# Side-chain edits to a minibinder against a fungal thioesterase domain

The target, a thioesterase domain-containing protein from Dikarya, posed a problem of mixed chemistry. Its site spans helix, strand and loop, with nonpolar side chains set among hydroxyls, amides and charges. A binder has to cover the greasy parts while compensating any polar group it strips of water. All structures and binding changes described here were computed, and none was measured.

Target sequence: MAQPNLKDRRLEDYGYILEYRTRWSDNDQYAHMNNAIYYHLFDSIVNTYLIEKCGLVPKTSPLIGLVVSSYCQVPSDVLVPFLHRNSSRQFFAPVSFPDVLELGLRVNKLGSSSVSYEVGVFLKGESKPAAVGGYTHVFVGSESRKSTPMAQATREGLSKLLRPSGSNTAKL

Starting binder, 75 residues: GETLLDRRDYHVDADDGDYEIRIELYRDDDDPDLYSVEHYVYLNGEELPPSAFEQRDVPYSEARETYNFFVSRHQ

In silico complex, binder last:
Amino acid sequence: MAQPNLKDRRLEDYGYILEYRTRWSDNDQYAHMNNAIYYHLFDSIVNTYLIEKCGLVPKTSPLIGLVVSSYCQVPSDVLVPFLHRNSSRQFFAPVSFPDVLELGLRVNKLGSSSVSYEVGVFLKGESKPAAVGGYTHVFVGSESRKSTPMAQATREGLSKLLRPSGSNTAKL
Amino acid sequence: GETLLDRRDYHVDADDGDYEIRIELYRDDDDPDLYSVEHYVYLNGEELPPSAFEQRDVPYSEARETYNFFVSRHQ
Repeated sequence: MAQPNLKDRRLEDYGYILEYRTRWSDNDQYAHMNNAIYYHLFDSIVNTYLIEKCGLVPKTSPLIGLVVSSYCQVPSDVLVPFLHRNSSRQFFAPVSFPDVLELGLRVNKLGSSSVSYEVGVFLKGESKPAAVGGYTHVFVGSESRKSTPMAQATREGLSKLLRPSGSNTAKL
Repeated sequence: GETLLDRRDYHVDADDGDYEIRIELYRDDDDPDLYSVEHYVYLNGEELPPSAFEQRDVPYSEARETYNFFVSRHQ
């Protein structure tokens, strides 16, 4: 199965865009964005979309999404932070305060109880992504914790973001 | 080697199969200032492709934050 080249993603490949202003606390003590913050960004745009467009009501929803897989890929032209054993203070951060980001959301796969998201992280004003990642939710009953087909409103909202994985910015 | 400091396992029975999720936090045995987090997902016993997350050789606070993030998403 051919994998898309994620460094070639552009904002128009995503059906829902959320602006995020980085915070001082997003950086670790070495003035670079903590890698875990990317997953917080993914979680933020995904749950924003579920609440605003998919009928999710936090705290009272009978269904919740459990994360069963995740990934994050940084484009090859961005230096990956190294932690040198003799110099643990040397980091390269592709994103740092006070950057402003545009987060793009798409759905790559939509099953009966599962959905695979992709999130593109773009520095505002840049055409190439700073990071692309995502994860898969399995919807379960909030009490039973057994998988359950997603509600119709949820499926309808997510289907609007569904994109084939092989079609992106390549229009040659 | 590495010393395992913390581990959480989750089991999700979904329509497309049996998911097993494992999140682990390690300390480097050769450098006690370095820590790592591993996140594995299996479907019906087979590891899912490229969804695994690894964070290698970072300070404790960064590794603990990453570990806690994944743990909170499976509760």

The starting binder could not be placed reliably on the target. Each variant was built on the parent, the best design up to that point, and compared with it.

## Asp15 to Glu

For the Asp15 to Glu variant, the predicted strength of binding persisted. The edit lengthened an acidic side chain in a binder loop, but neither version had a dependable pose from which to read contacts. The parent was kept.

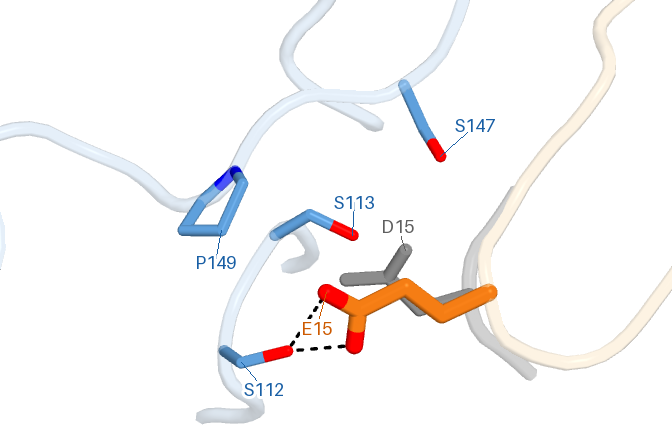
Asp15 to Glu near target Ser112, Ser113 and Ser147, with the old side chain gray, the new one orange and target residues blue. The close-ups each come from a single predicted structure, whose polar contacts are dashed; the description keeps to bonds found in a majority of the models.

## His74 to Val

With His74 changed to Val, affinity was expected to increase. The binder now took a defined position, with Val74, in its helix, grazing target Leu66 and Val67. A small nonpolar group may suit those neighbors better than a polar ring, though such light contact hardly explains the gain. This variant became the parent.

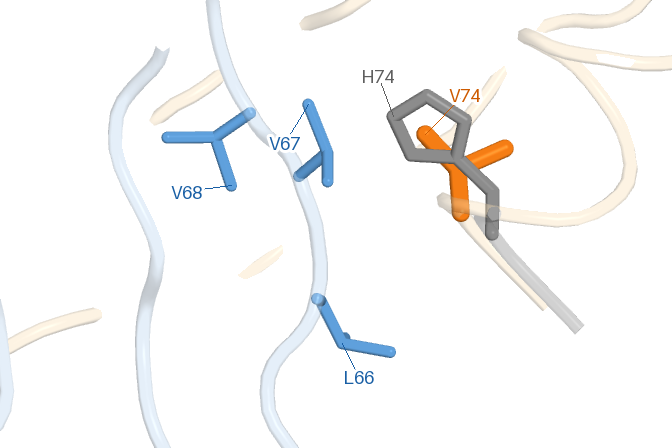
His74 to Val beside target Leu66, Val67 and Val68.

## His39 to Arg and Ser51 to Ile

Relative to the parent, His39 to Arg with Ser51 to Ile made a better predicted binder. On the binder's third strand, His39 had hydrogen-bonded to target Ser70, whereas the longer Arg reached the backbone of target Val67. Loop residue Ser51 had brushed target Ser70, Tyr71 and Cys72, while Ile found no lasting partner.

The pose shifted, bringing binder Arg73 against target Asp43 and parting binder Glu65 from target Ala36. Credit could not be divided, and both edits were carried forward.

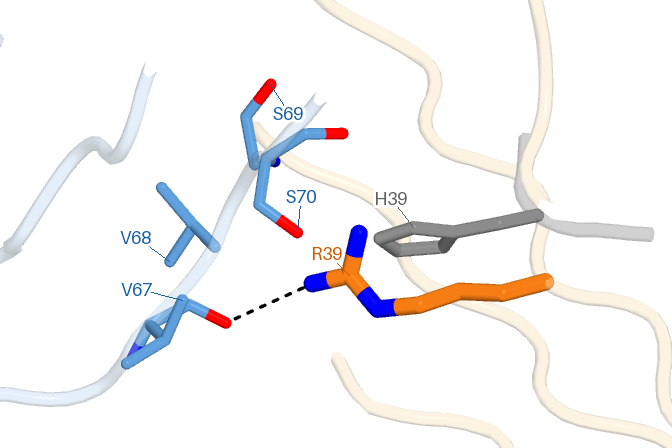
His39 to Arg near target Val67, Ser69 and Ser70.

## Phe53 to Trp

The modelled affinity conferred by Phe53 to Trp trailed the parent's by a wide margin. Phe53, on the binder's fourth strand, had rested against target Asn35, Ala36 and Tyr39. With Trp, no reliable pose remained, perhaps because the larger ring did not fit this helical surface. Phe stayed.

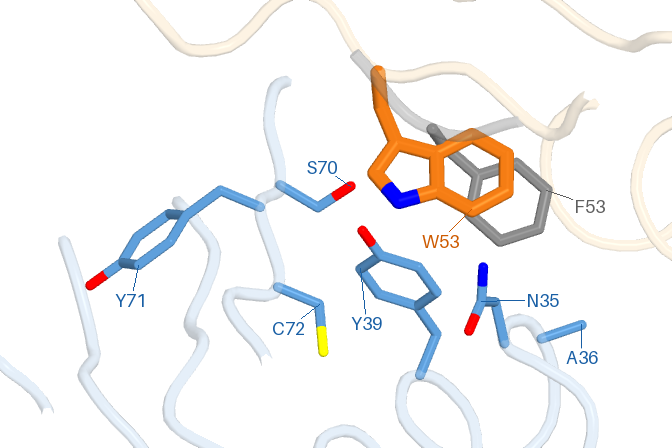
Phe53 to Trp beside target Asn35, Ala36 and Tyr39.

## Asp13 to Asn and Phe70 to Glu

For Asp13 to Asn with Phe70 to Glu, predicted binding weakened sharply, and the pose became uncertain. Binder Asp13 had used its backbone to hydrogen-bond to target Ser147, which Asn could also do in principle. Helix residue Phe70 had lain against target Tyr39, so putting a charge there was the likelier cause, though it was not tested alone. Both edits were dropped.

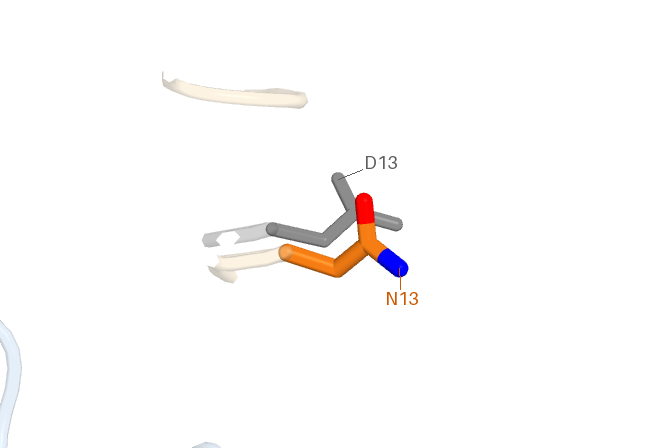
Asp13 to Asn, with no target residue close enough to draw.

## Phe53 to Met

With Phe53 changed to Met, affinity was expected to decrease. Met only skimmed target Tyr39 and Cys72, giving up the ring's contact with target Asn35 and Ala36. Alongside the Trp result, this suggested that shape mattered here as well as hydrophobicity. The parent stood.

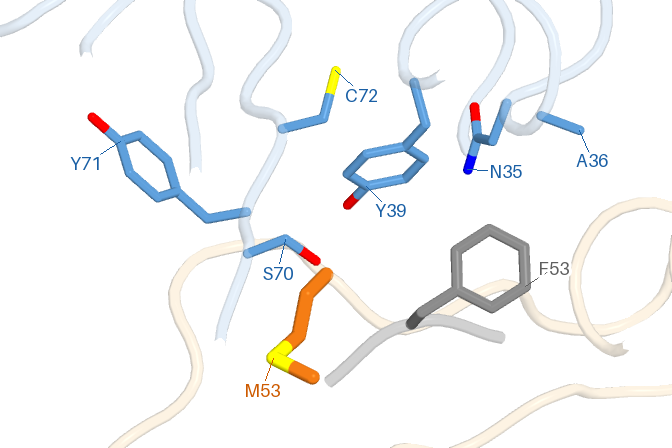
Phe53 to Met near target Asn35, Ala36, Tyr39 and Cys72.

## Asp15 to Asn and Val58 to Tyr

Asp15 to Asn with Val58 to Tyr made a much poorer predicted binder than the parent, with no trustworthy pose. Binder Asp15 had hydrogen-bonded to the backbone of target Ser112 and Ser113, and to Ser112 and Ser114. A neutral amide may hold that serine cluster less well than a carboxylate. However, Tyr also added bulk where binder Val58 had grazed target His32. Neither edit was kept.

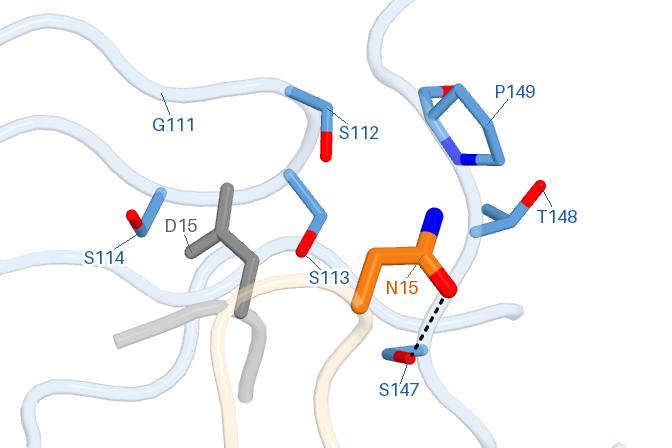
Asp15 to Asn beside target Ser112, Ser113 and Ser114.

## Phe69 to His

The computed affinity conferred by Phe69 to His fell far short of the parent's. From the binder's helix, Phe69 had covered target Tyr39, His40 and Asp43. His left the binder without a settled position, probably because a smaller, polar ring covers that surface poorly and costs more to bury. Phe was retained.

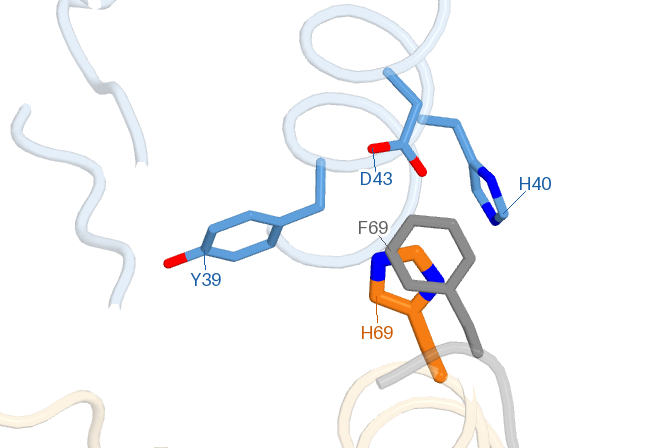
Phe69 to His beside target Tyr39, His40 and Asp43.

## Asp15 to Gly and Arg56 to Phe

For Asp15 to Gly with Arg56 to Phe, the predicted strength of binding shrank greatly, and the pose was lost. Gly removed the side chain that had engaged the target's serines, while binder Arg56 had only brushed target Arg89. The missing carboxylate was a plausible cause, but the edits were not separated. Both were discarded.

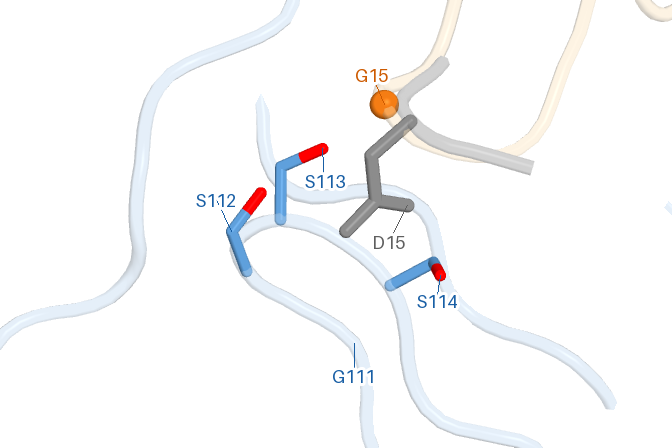
Asp15 to Gly beside target Gly111, Ser112, Ser113 and Ser114.

## Asp15 to Glu and Glu62 to Gln

With Asp15 changed to Glu and Glu62 to Gln, affinity was expected to rise. Glu15 kept only a hydrogen bond to target Ser112 in this model. In the binder's helix, Gln62 stayed against target Asn34 but shed the negative charge that had sat near target Asp28. Binder Val12 also gained contact with target Leu66 and Val68. Reduced repulsion or better packing could have helped, and the pair was carried forward.

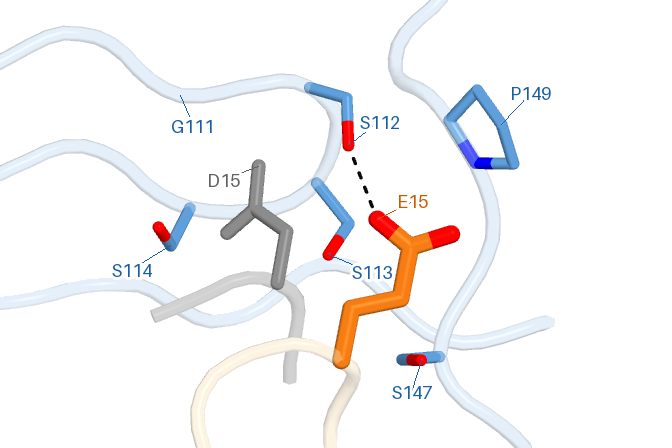
Asp15 to Glu near target Ser112, Ser113 and Ser114.

## Pro50 to Met

Relative to the parent, Pro50 to Met made a better predicted binder. This binder loop position traded a glancing contact with target Leu83 for equally light ones with target Gln3 and Tyr71, and the pose shifted. Replacing rigid proline may have let the loop settle differently, since the contacts alone explained little. This became the parent.

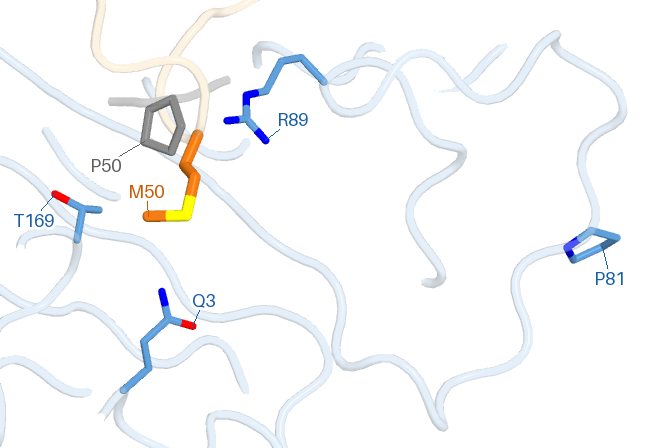
Pro50 to Met near target Gln3, Pro81 and Arg89.

## Ile51 to Asp and Arg73 to Gln

The modelled affinity conferred by Ile51 to Asp with Arg73 to Gln exceeded the parent's. Binder Ile51 had by now come to lie against target Ser69 and Tyr71. Asp stayed against Ser69 and hydrogen-bonded both to it and to the backbone of target Ser70, a reasonable match for a polar stretch of strand.

Binder Gln73 replaced Arg's salt bridge to target Asp43 with a hydrogen bond, keeping the packing and backbone pairing with target Val67. Binder Met50 also settled against target Tyr71. Both edits were kept, their separate contributions unknown.

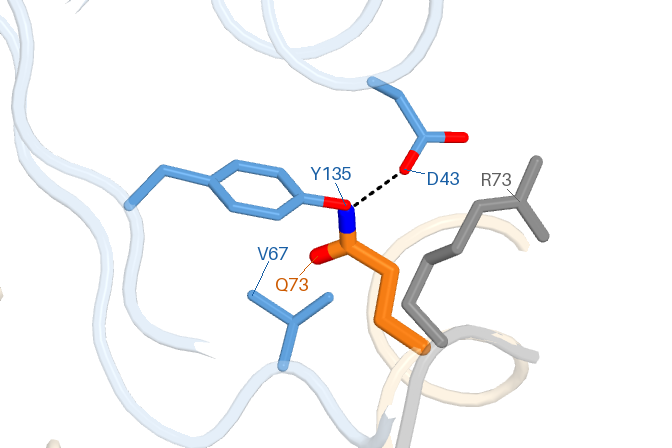
Arg73 to Gln beside target Asp43, Val67 and Tyr135.

## Arg39 to Ser and Glu54 to Ser

For Arg39 to Ser with Glu54 to Ser, predicted binding weakened. Binder Arg39 had been hydrogen-bonding to target Ser70, backbone included, and Ser was apparently too short to reach. Binder position 54 went from grazing target Asn35 to bonding with it through its own backbone, but binder Gln73 lost its bond to target Asp43. The parent stood.

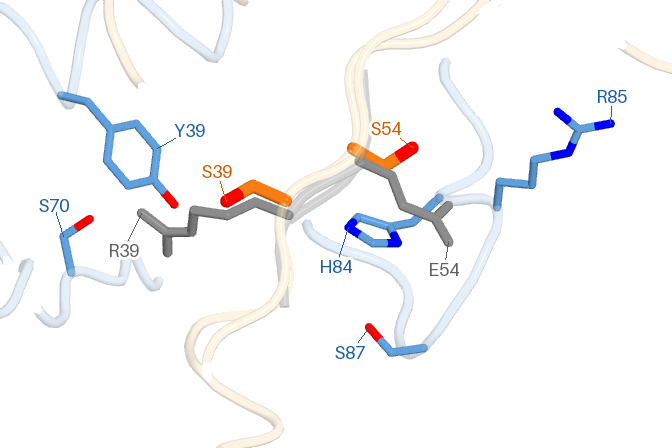
Glu54 to Ser and Arg39 to Ser, with target Tyr39, Ser70 and His84.

## Glu15 to Asp and Arg39 to Leu

With Glu15 changed to Asp and Arg39 to Leu, affinity was expected to drop steeply. In this parent, Glu15 lay against target Gly111 and Ser112 and hydrogen-bonded along Ser112 to Ser114. Asp still bonded to those serines but lost the packing. Leu39, with no side-chain donor, lost target Ser70.

Binder Val12 also left target Leu66, and new contacts from binder Val41 and Asp51 to target Ser69 and Ser70 evidently did not compensate. Neither edit was kept.

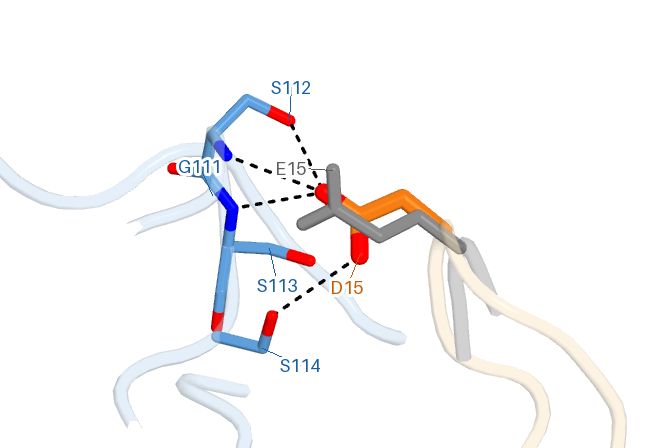
Glu15 to Asp beside target Gly111, Ser112, Ser113 and Ser114.

## Glu2 to Ala and Gln62 to Glu

Relative to the parent, Glu2 to Ala with Gln62 to Glu made a roughly equivalent predicted binder. Binder position 2 had no stable target contact either way. Glu62 restored the like charge near target Asp28 but turned a faint contact with target Asn34 into a hydrogen bond. These effects may have cancelled, or the repulsion may never have mattered much. The parent was kept.

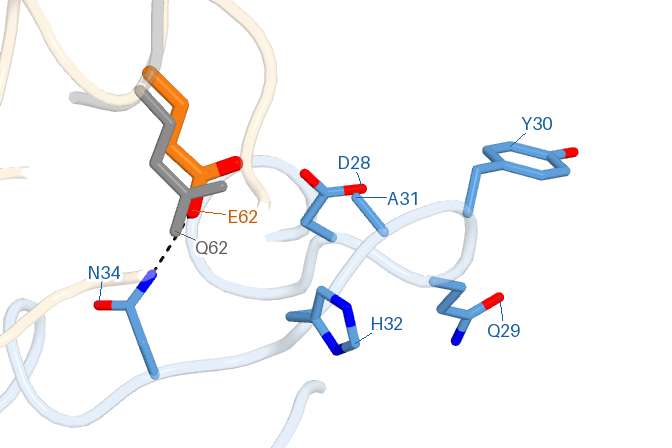
Gln62 to Glu near target Asp28 and Asn34.

## Val12 to Leu and Val41 to Ala

The computed affinity conferred by Val12 to Leu with Val41 to Ala about equalled the parent's. On the binder's first strand, Leu12 kept target Val138 and exchanged Leu66 and Val68 for Val140, while binder Tyr10 took up Leu66. Binder position 41 only grazed target Val68 either way.

Hydrogen bonds from binder Glu15 to target Ser113 and from binder Gln75 to target Arg145 were lost. The nonpolar patch seemed to tolerate repacking, and the parent remained.

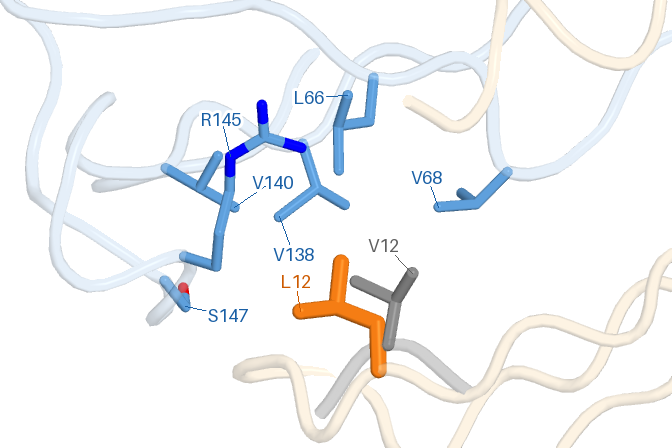
Val12 to Leu near target Leu66, Val68, Val138 and Val140.

## Phe53 to Ser and Gln75 to Thr

For Phe53 to Ser with Gln75 to Thr, the predicted strength of binding shrank sharply. Binder Ser53 touched and hydrogen-bonded to target Tyr39 but left Asn35 and Ala36. At the binder's end, Thr75 lost the backbone bond to target Arg145 and only skimmed target Ile64, Leu66 and Arg145. Binder Glu15 gained a bond to target Ser112. Given the earlier edits at position 53, losing the ring probably contributed. Both edits were dropped.

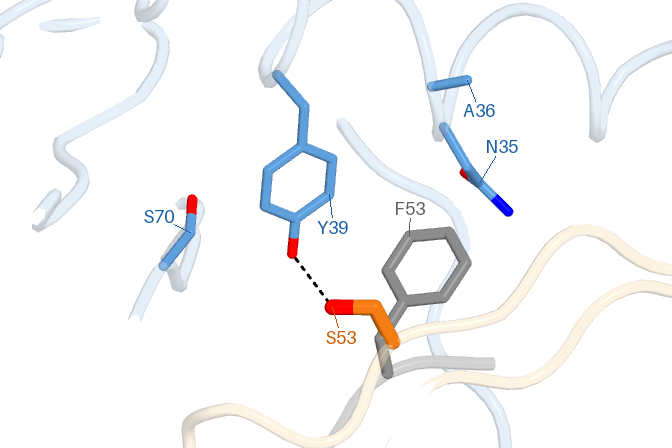
Phe53 to Ser beside target Asn35, Ala36 and Tyr39.

## The final design

The best design was the variant that introduced Asp51 and Gln73, and it also carried Glu15, Arg39, Met50, Gln62 and Val74. It had a confidently modelled interface and was predicted to bind far better than the start.

Final sequence: GETLLDRRDYHVDAEDGDYEIRIELYRDDDDPDLYSVERYVYLNGEELPMDAFEQRDVPYSQARETYNFFVSQVQ

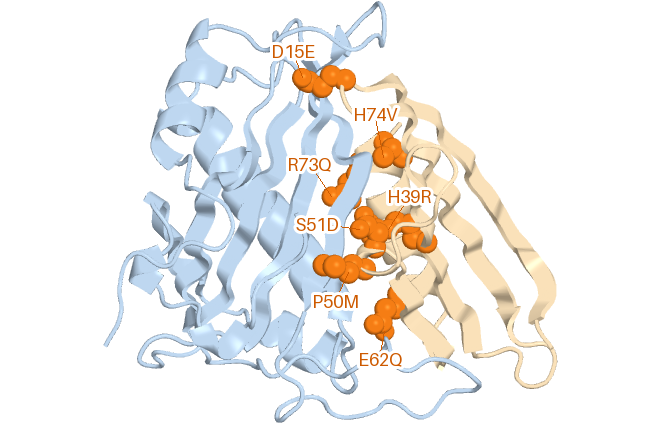
The final complex, with the target pale blue, the binder pale orange and side chains that differ from the start as orange spheres.

## What this target wants from a binder

The predictions favored phenyl rings at binder positions 53, 69 and 70, gathered around target Tyr39. They also favored nonpolar cover for target Leu66, Val68 and Val138, shared among binder Val12, Ala14, Tyr19 and Ile21. Val at binder position 74 and Met at 50 each improved predicted binding alone, although only Met50, against target Tyr71 and Gln73, held steady final contacts.

Polar preferences were less certain because they came from paired edits. The favored arrangement had a carboxylate at binder position 15 for target Ser112 to Ser114, another at 51 for target Ser69 and Ser70, and a long donor at 39 for Ser70. Binder Gln73 served target Asp43 and Val67 without needing a salt bridge.

The predictions argued most directly against Trp or Met at binder position 53 and His at 69. More tentatively, they disfavored Ser at 53, a charge at 70, a neutral residue at 15, and a short or nonpolar side chain at 39.